# Designing a nanobody against an Actinomycetota ATP-binding protein

Target, an ATP-binding protein from Actinomycetota (possibly a single domain): MSTEPESVRIEVAFAGGPIIAANVAPAGADALEHALASAAQGTHQLDTDDGRVTLVLGRVAYMKRFARDSKVGFGL

Starting nanobody and first template, numbered sequentially like the target: QVQLQESGGGLVQAGGSLRLSCAASGSISSINLGGWYRQAPGKEREFVAAIQEGQPPVYADSVKGRFTISRDNAKNTVYLQMNSLKPEDTAVYYCAVNLRRNPAYDYWGQGTQVTVSS

All structures here are computer models, and every binding outcome is predicted from them rather than measured.

## The CDR loops and their target partners

What happens when the binder's leucine 33 and glutamine 55 both change to arginine?

Prediction: Affinity is far lower. In the template, CDR1's Leu33 rests on target Ala27, while CDR2's Gln55 lies against target His44 and Gln45 and hydrogen-bonds to the latter's backbone. The candidate has no reliable docked model, so we can only infer that long, charged side chains may fit poorly at one or both sites.

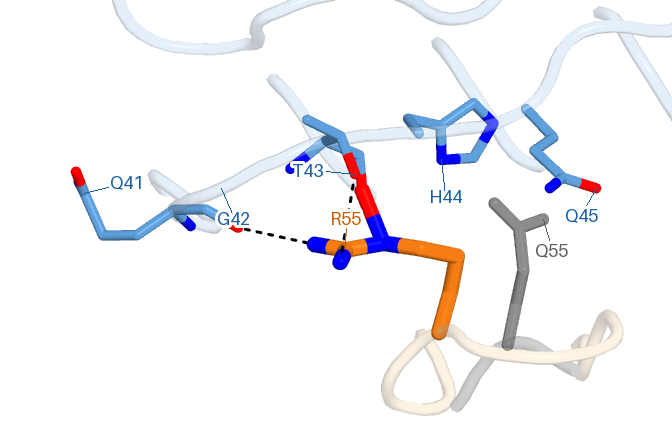
Binder glutamine 55 to arginine near target Thr43, His44 and Gln45, with the old side chain gray, the new one orange and target residues blue. Throughout, dashed lines are the polar contacts of just the one model drawn; the description keeps to bonds found in a majority of the models.

How does the binder fare with asparagine 32 to glutamine and aspartate 106 to tyrosine?

Prediction: The calculation strongly disfavors the pair. Asn32 normally hydrogen-bonds to target Asp47. In CDR3, Asp106 sits against target Ala25, Pro26 and Ala27 and bonds to the backbones of target Glu6 and Ala27. An aromatic ring could crowd that spot, although the candidate's placement is too uncertain to tell.

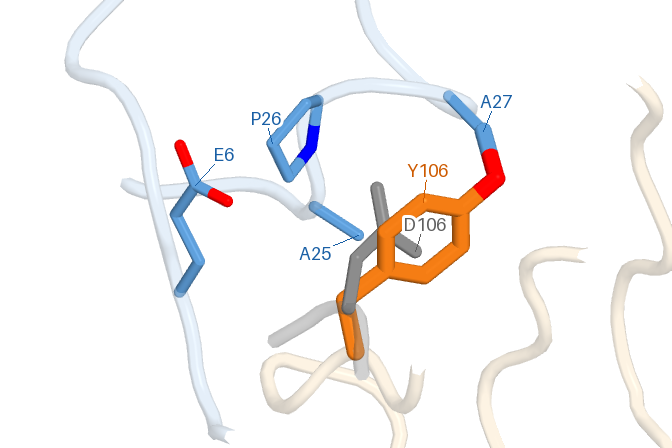
Binder aspartate 106 to tyrosine beside target Glu6, Ala25, Pro26 and Ala27.

What about alanine 50 to proline with aspartate 106 to glutamate?

Prediction: Binding is greatly diminished. Binder Ala50 only grazes target Ala31, but proline restricts the backbone and could distort CDR2. Glutamate keeps the charge at 106 while holding it farther out. No dependable complex emerges to separate these possibilities.

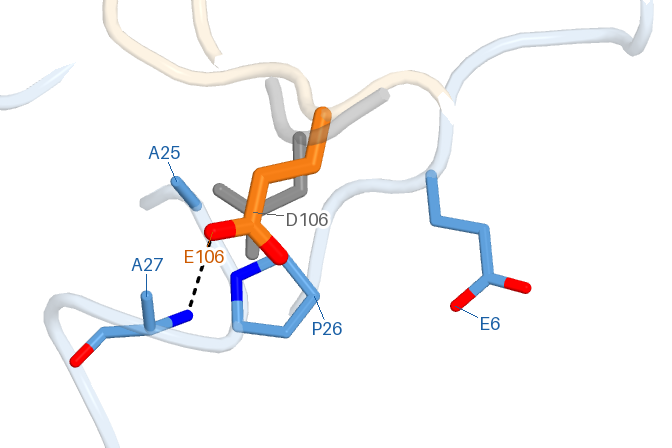
Binder aspartate 106 to glutamate near target Glu6 and Ala25 through Ala27.

Suppose the mutations are glutamine 52 to leucine and proline 103 to glycine?

Prediction: Affinity is lower. Binder Gln52 hydrogen-bonds to target Asp47, whereas leucine cannot and merely brushes target Ala31, His44 and Gln45. Position 103 makes only faint contact before and after. The missing bond is a plausible cause, though glycine may also loosen CDR3.

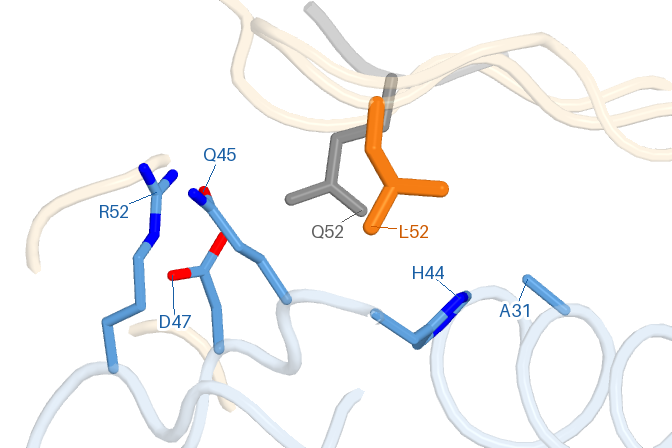
Binder glutamine 52 to leucine among target Ala31, His44, Gln45, Asp47 and Arg52.

## The target's helix and the segment leading into it

How do valine 58 to leucine and alanine 104 to arginine affect binding?

Prediction: The combination is highly unfavorable. Binder Val58 leans on His34 in the target's helix. Binder Ala104 nestles against target Val24 and Asp49, its backbone bonding to target Ser7 and Ala25. Arginine might pair with Asp49, but its bulk could displace those backbone bonds. The modeling finds no convincing arrangement.

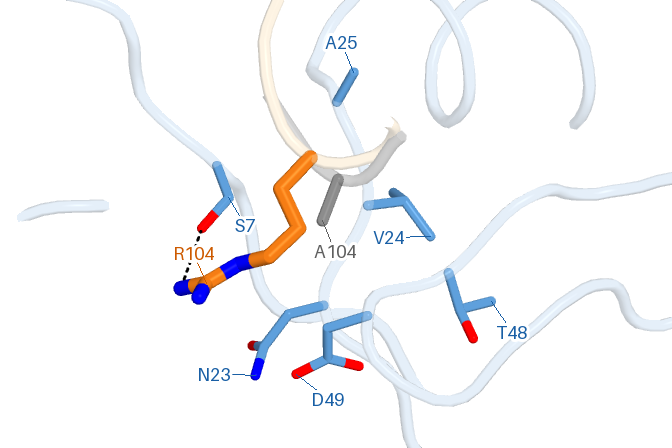
Binder alanine 104 to arginine beside target Ser7, Val24, Ala25 and Asp49.

What follows from valine 58 to phenylalanine together with proline 103 to valine?

Prediction: Affinity is much lower, and the binder's position is unresolved. Phenylalanine could in principle stack on target His34, but may need more room than Val58 occupies. Replacing Pro103, which lightly touches target Ala25, Asp47 and Thr48, also removes a restraint on CDR3.

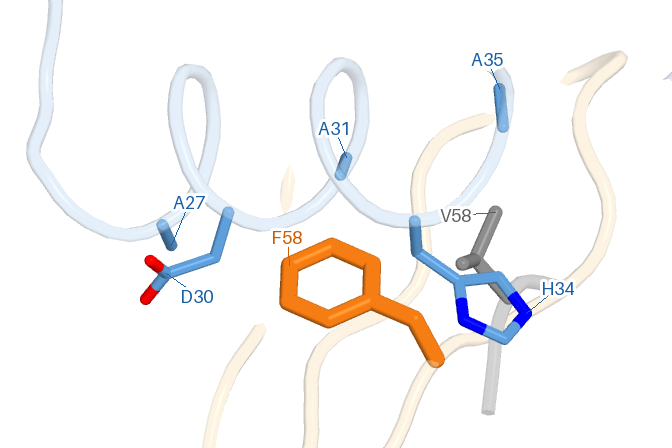
Binder valine 58 to phenylalanine near target Ala31, His34 and Ala35.

Where do leucine 33 to histidine, proline 103 to tyrosine and tyrosine 105 to lysine lead?

Prediction: They sharply diminish binding. The candidate replaces Leu33's nonpolar contact with target Ala27, the rigid proline, and the Tyr105 ring that lies along target Pro5, Glu6 and Ser7. Without a trustworthy complex, the loss cannot be traced to any one mutation.

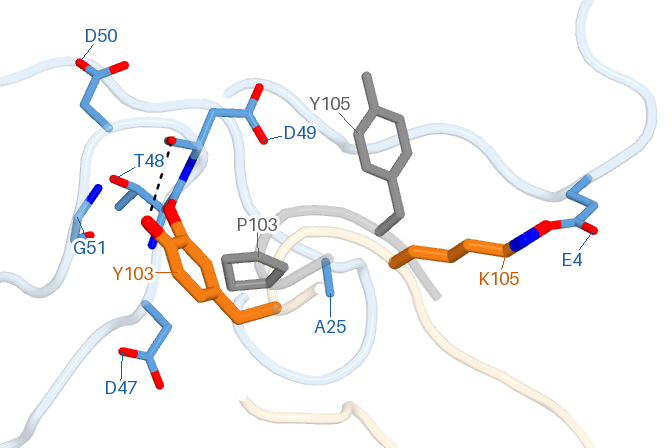
Binder proline 103 to tyrosine and tyrosine 105 to lysine, with target Glu4, Ala25 and Asp47 through Gly51.

## The target's strand from Thr43 to Thr48 and its N-terminal end

What is the effect of asparagine 32 to arginine plus glutamine 55 to tyrosine?

Prediction: This candidate is heavily disfavored. Both original amides hydrogen-bond to the same target strand, Asn32 at Asp47 and Gln55 at the Gln45 backbone. Arginine would complement Asp47's charge, yet no credible docking results. One or both replacements may be too large.

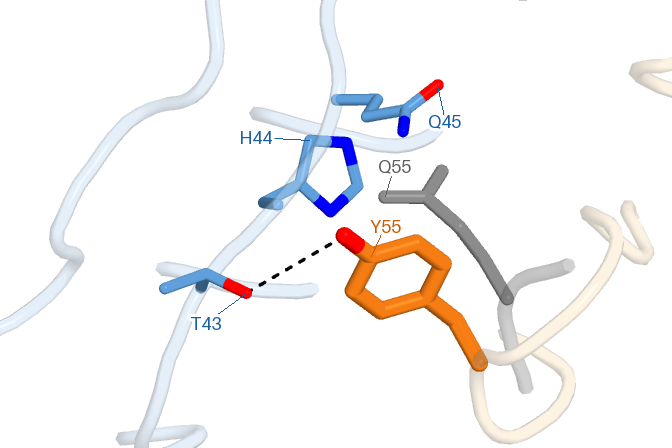
Binder glutamine 55 to tyrosine beside target Thr43, His44 and Gln45.

And if asparagine 32 to glutamine comes with asparagine 98 to phenylalanine?

Prediction: Affinity falls far below the template's. Glutamine lengthens the side chain that meets target Asp47, and phenylalanine adds a ring where CDR3's Asn98 touches target Ala25. Both candidates carrying Gln32 lack a well-defined complex, but each has a second mutation that could be responsible.

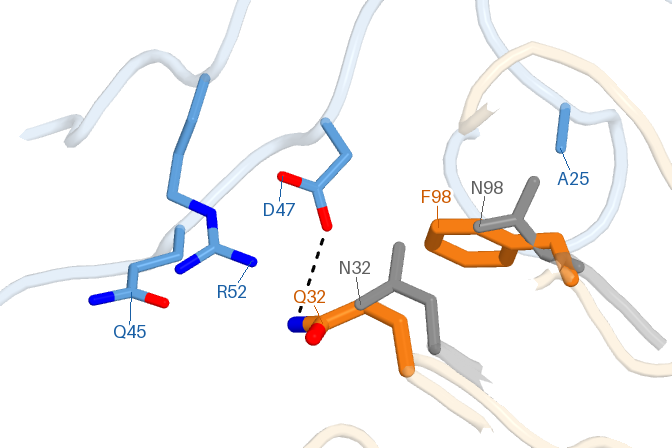
Binder asparagine 32 to glutamine and asparagine 98 to phenylalanine near target Ala25, Gln45, Asp47 and Arg52.

What does the calculation make of asparagine 98 to histidine and tyrosine 107 to proline?

Prediction: It finds them very unfavorable and cannot place the binder with confidence. Histidine again brings a ring to the position facing target Ala25. Proline removes the Tyr107 side chain that touches target Pro5, and might also bend the end of CDR3.

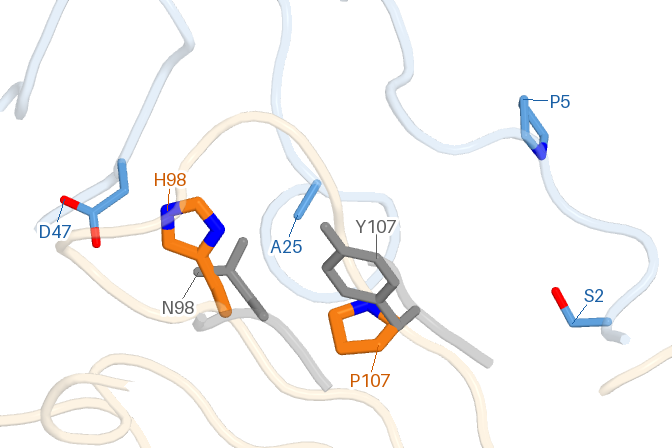
Binder asparagine 98 to histidine and tyrosine 107 to proline, with target Ser2, Pro5, Ala25 and Asp47.

How does the binder respond to glutamine 55 to asparagine, tyrosine 105 to threonine and tyrosine 107 to leucine?

Prediction: Affinity is higher, and this candidate becomes the template. The shorter Asn55 keeps the contacts with target His44 and Gln45, including the bond to Gln45's backbone. Thr105 only skims target Glu6 and Ala25, and Leu107 has no lasting contact.

Elsewhere, binder Val58 gains target Ala35, and binder Arg100 no longer sits near the similarly charged target Arg52. Binder Asn98 loosens from target Ala25, and Asp106 loses its backbone bond to target Glu6. A better seat on the helix and less repulsion may outweigh these losses, though no single mutation can take the credit.

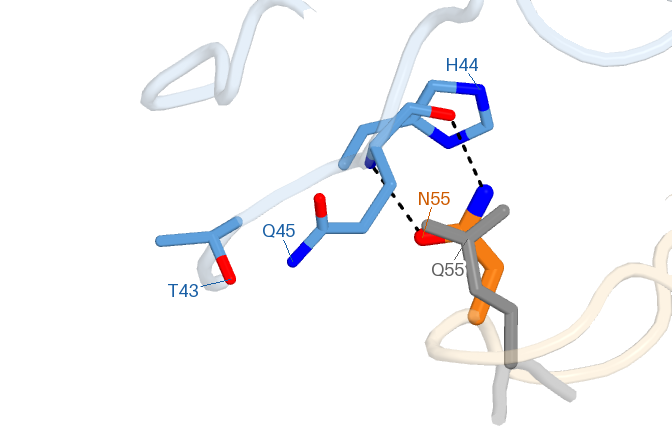
Binder glutamine 55 to asparagine beside target Thr43, His44 and Gln45.

## The surfaces around target Ala27 and Asp47

What comes of asparagine 55 to proline, threonine 105 to tryptophan and aspartate 106 to valine?

Prediction: Binding is severely diminished, with no settled docking geometry. Proline and valine lack the polar side chains of Asn55 and Asp106, which bond to the target backbone at Gln45 and Ala27. Tryptophan adds considerable bulk near target Glu6. Any of these could matter.

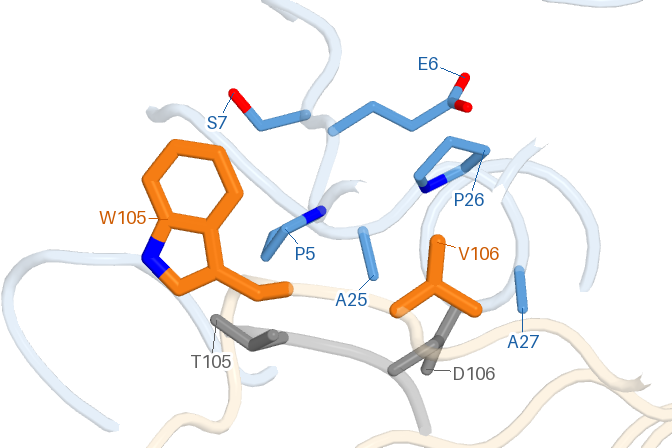
Binder aspartate 106 to valine and threonine 105 to tryptophan near target Pro5 through Ser7 and Ala25 through Ala27.

How do asparagine 32 to glutamate, asparagine 98 to aspartate and aspartate 106 to glutamate fare together?

Prediction: The calculation strongly disfavors them. In this template, Asn32 hydrogen-bonds to both target Asp47 and Arg52. Glu32 forms a salt bridge with Arg52 but brings negative charge close to Asp47. Asp98 loses a faint contact with target Ala25, and Glu106 keeps the bond to target Ala27's backbone while resting only on Ala25. Repulsion and looser packing may both contribute.

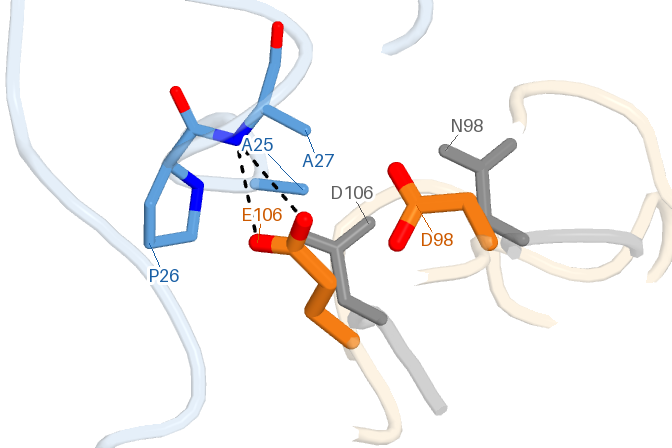
Binder aspartate 106 to glutamate and asparagine 98 to aspartate near target Ala25, Pro26 and Ala27.

What happens with asparagine 32 to lysine and valine 58 to threonine?

Prediction: Affinity is far lower. Lys32 forms a salt bridge with target Asp47, at the price of approaching the positive target Arg52. Thr58 keeps valine's contacts with target Ala31 and Ala35 but loses His34. Binder Gln52 also loses its bond to Asp47, and Pro103 shifts from Asp47 toward target Val24, Thr48 and Asp49. Threonine resembles valine in shape, so its hydroxyl may be a poor match for this helix face.

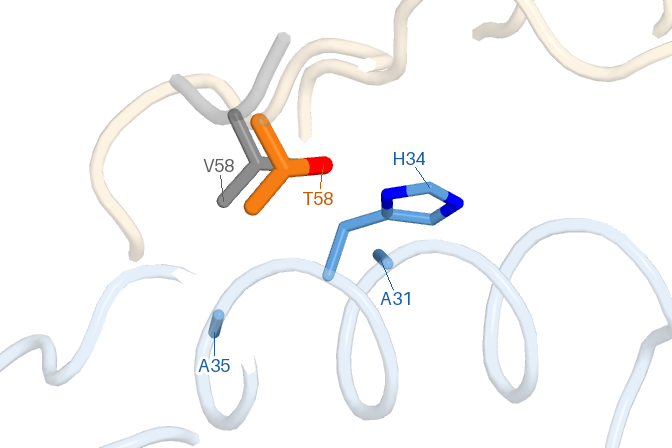
Binder valine 58 to threonine beside target Ala31, His34 and Ala35.

What about leucine 33 to glutamate alongside aspartate 106 to serine?

Prediction: Affinity is essentially unchanged, and the template stays. Glu33 still touches target Ala27 and adds a bond to target Gly28's backbone. Ser106 gives up target Ala25 and Ala27 for contact with Pro26 and a backbone bond to Glu6. Binder Tyr37 gains bonds to the target's Pro26 and Ala27 backbones, while Val58 loses target Ala35. The gains and losses appear to balance.

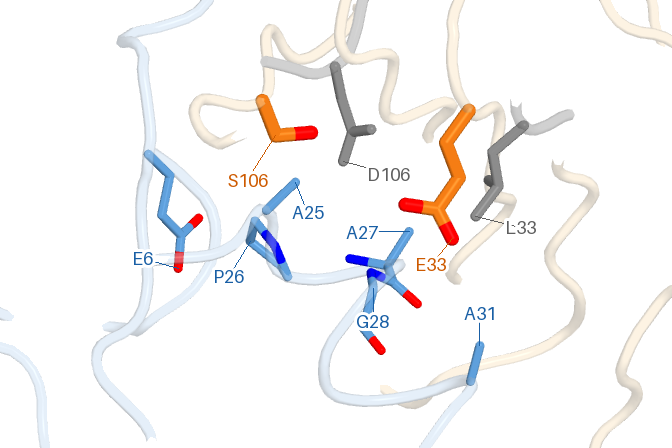
Binder aspartate 106 to serine and leucine 33 to glutamate near target Glu6 and Ala25 through Gly28.

## The binder loops facing target His44, Asp47 and Pro5

How does the binder do with asparagine 55 to arginine, threonine 105 to tyrosine and leucine 107 to tyrosine?

Prediction: The set is highly unfavorable. The tyrosines recover their contacts with the target's N-terminal end, and Asp106 regains its backbone bond to target Glu6. Arg55, however, bonds to target Thr43's backbone and abandons His44 and Gln45. Binder Val58 loses target Ala35, and Pro103 loses target Asp47. The restored contacts apparently cannot make up for those lost on the strand and helix.

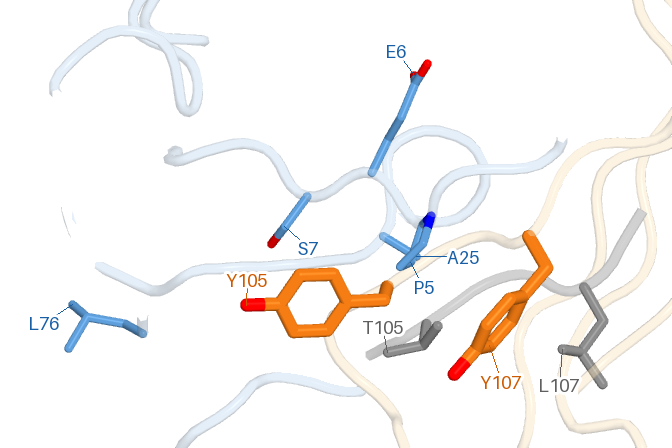
Binder threonine 105 and leucine 107, each changed to tyrosine, near target Pro5, Glu6, Ser7 and Ala25.

What is the effect of isoleucine 28 to aspartate with asparagine 32 to lysine?

Prediction: The pair boosts binding and is carried into the template. Lys32 lies against target Asp47 and forms a salt bridge with it, despite the nearby target Arg52. Binder Asp106 gains target Pro26. Position 28 has no persistent target contact as either residue, so contacts do not explain any part it plays.

Lys32 fared badly alongside Thr58, whereas here Val58 remains and Gln52 keeps its bond to Asp47. That casts suspicion on threonine, although Asp28 also distinguishes the two candidates.

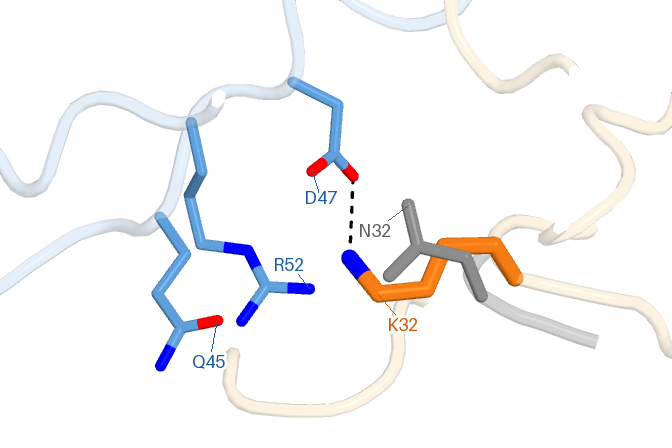
Binder asparagine 32 to lysine beside target Gln45, Asp47 and Arg52.

What results from asparagine 55 to arginine with threonine 105 to tyrosine?

Prediction: Affinity is lower. In this template, Asn55 hydrogen-bonds to target His44 as well as the Gln45 backbone. Arg55 still touches His44 but bonds to the backbones of target Gln41 and Thr43 instead, and Tyr105 settles on target Pro5. Binder Lys32 gains a bond to target Gln45, yet Gln52, Val58 and Ala104 lose target Asp47, Ala31 and Asp49, respectively. The larger side chains may nudge the binder out of position.

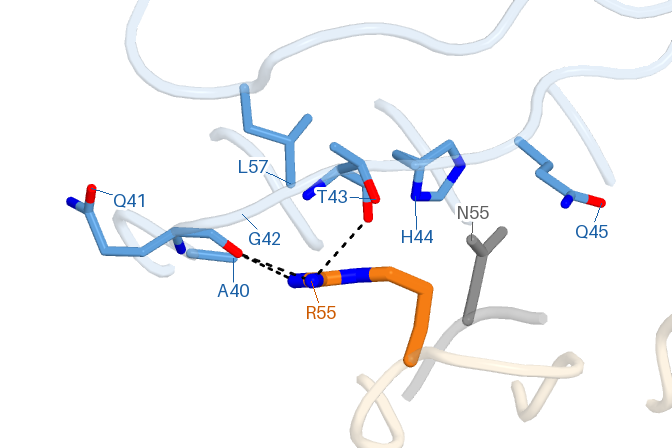
Binder asparagine 55 to arginine near target Gln41, Thr43, His44 and Gln45.

## What this target wants from a binder

The best design combines isoleucine 28 to aspartate, asparagine 32 to lysine, glutamine 55 to asparagine, tyrosine 105 to threonine and tyrosine 107 to leucine. Its predicted affinity is far higher than the starting nanobody's, and its interface is modeled with moderate confidence.

Final sequence: QVQLQESGGGLVQAGGSLRLSCAASGSDSSIKLGGWYRQAPGKEREFVAAIQEGNPPVYADSVKGRFTISRDNAKNTVYLQMNSLKPEDTAVYYCAVNLRRNPATDLWGQGTQVTVSS

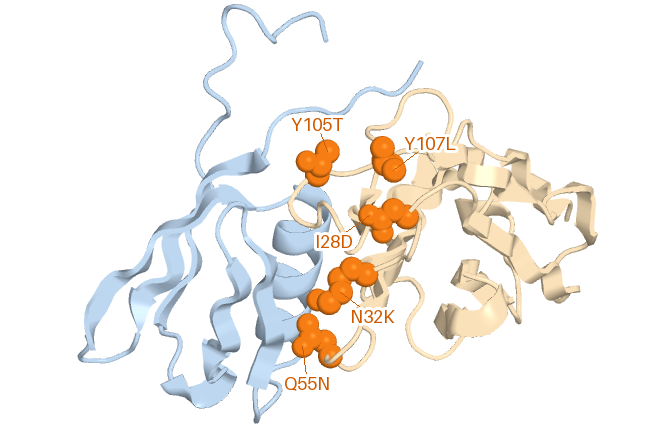
The whole final complex, with the target pale blue, the binder pale orange and side chains that differ from the start as orange spheres.

Along the target's strand, the predictions favor well-placed polar groups: binder Lys32 and Gln52 at target Asp47, and the short amide of Asn55 at target His44 and Gln45. On the helix, they favor the compact, nonpolar Val58 against target Ala31, His34 and Ala35. Framework residues Tyr37 and Phe47, which are never varied, meet target Asp30, and Phe47 also touches His34.

In CDR3, the favored design keeps Pro103 against target Asp47 and a small Ala104 whose backbone bonds to target Ser7 and Ala25. Binder Asp106 and Leu33 meet the start of the helix at Ala27, though serine and glutamate are tolerated there as a pair. Tyrosines at 105 and 107 appear dispensable.

The calculations disfavor candidates with arginine, tyrosine or proline at 55, larger or more polar residues at 58, rings at 98, or side chains larger than aspartate at 106. Because every mutation comes with others, these are patterns across combinations, and each remains a prediction to test.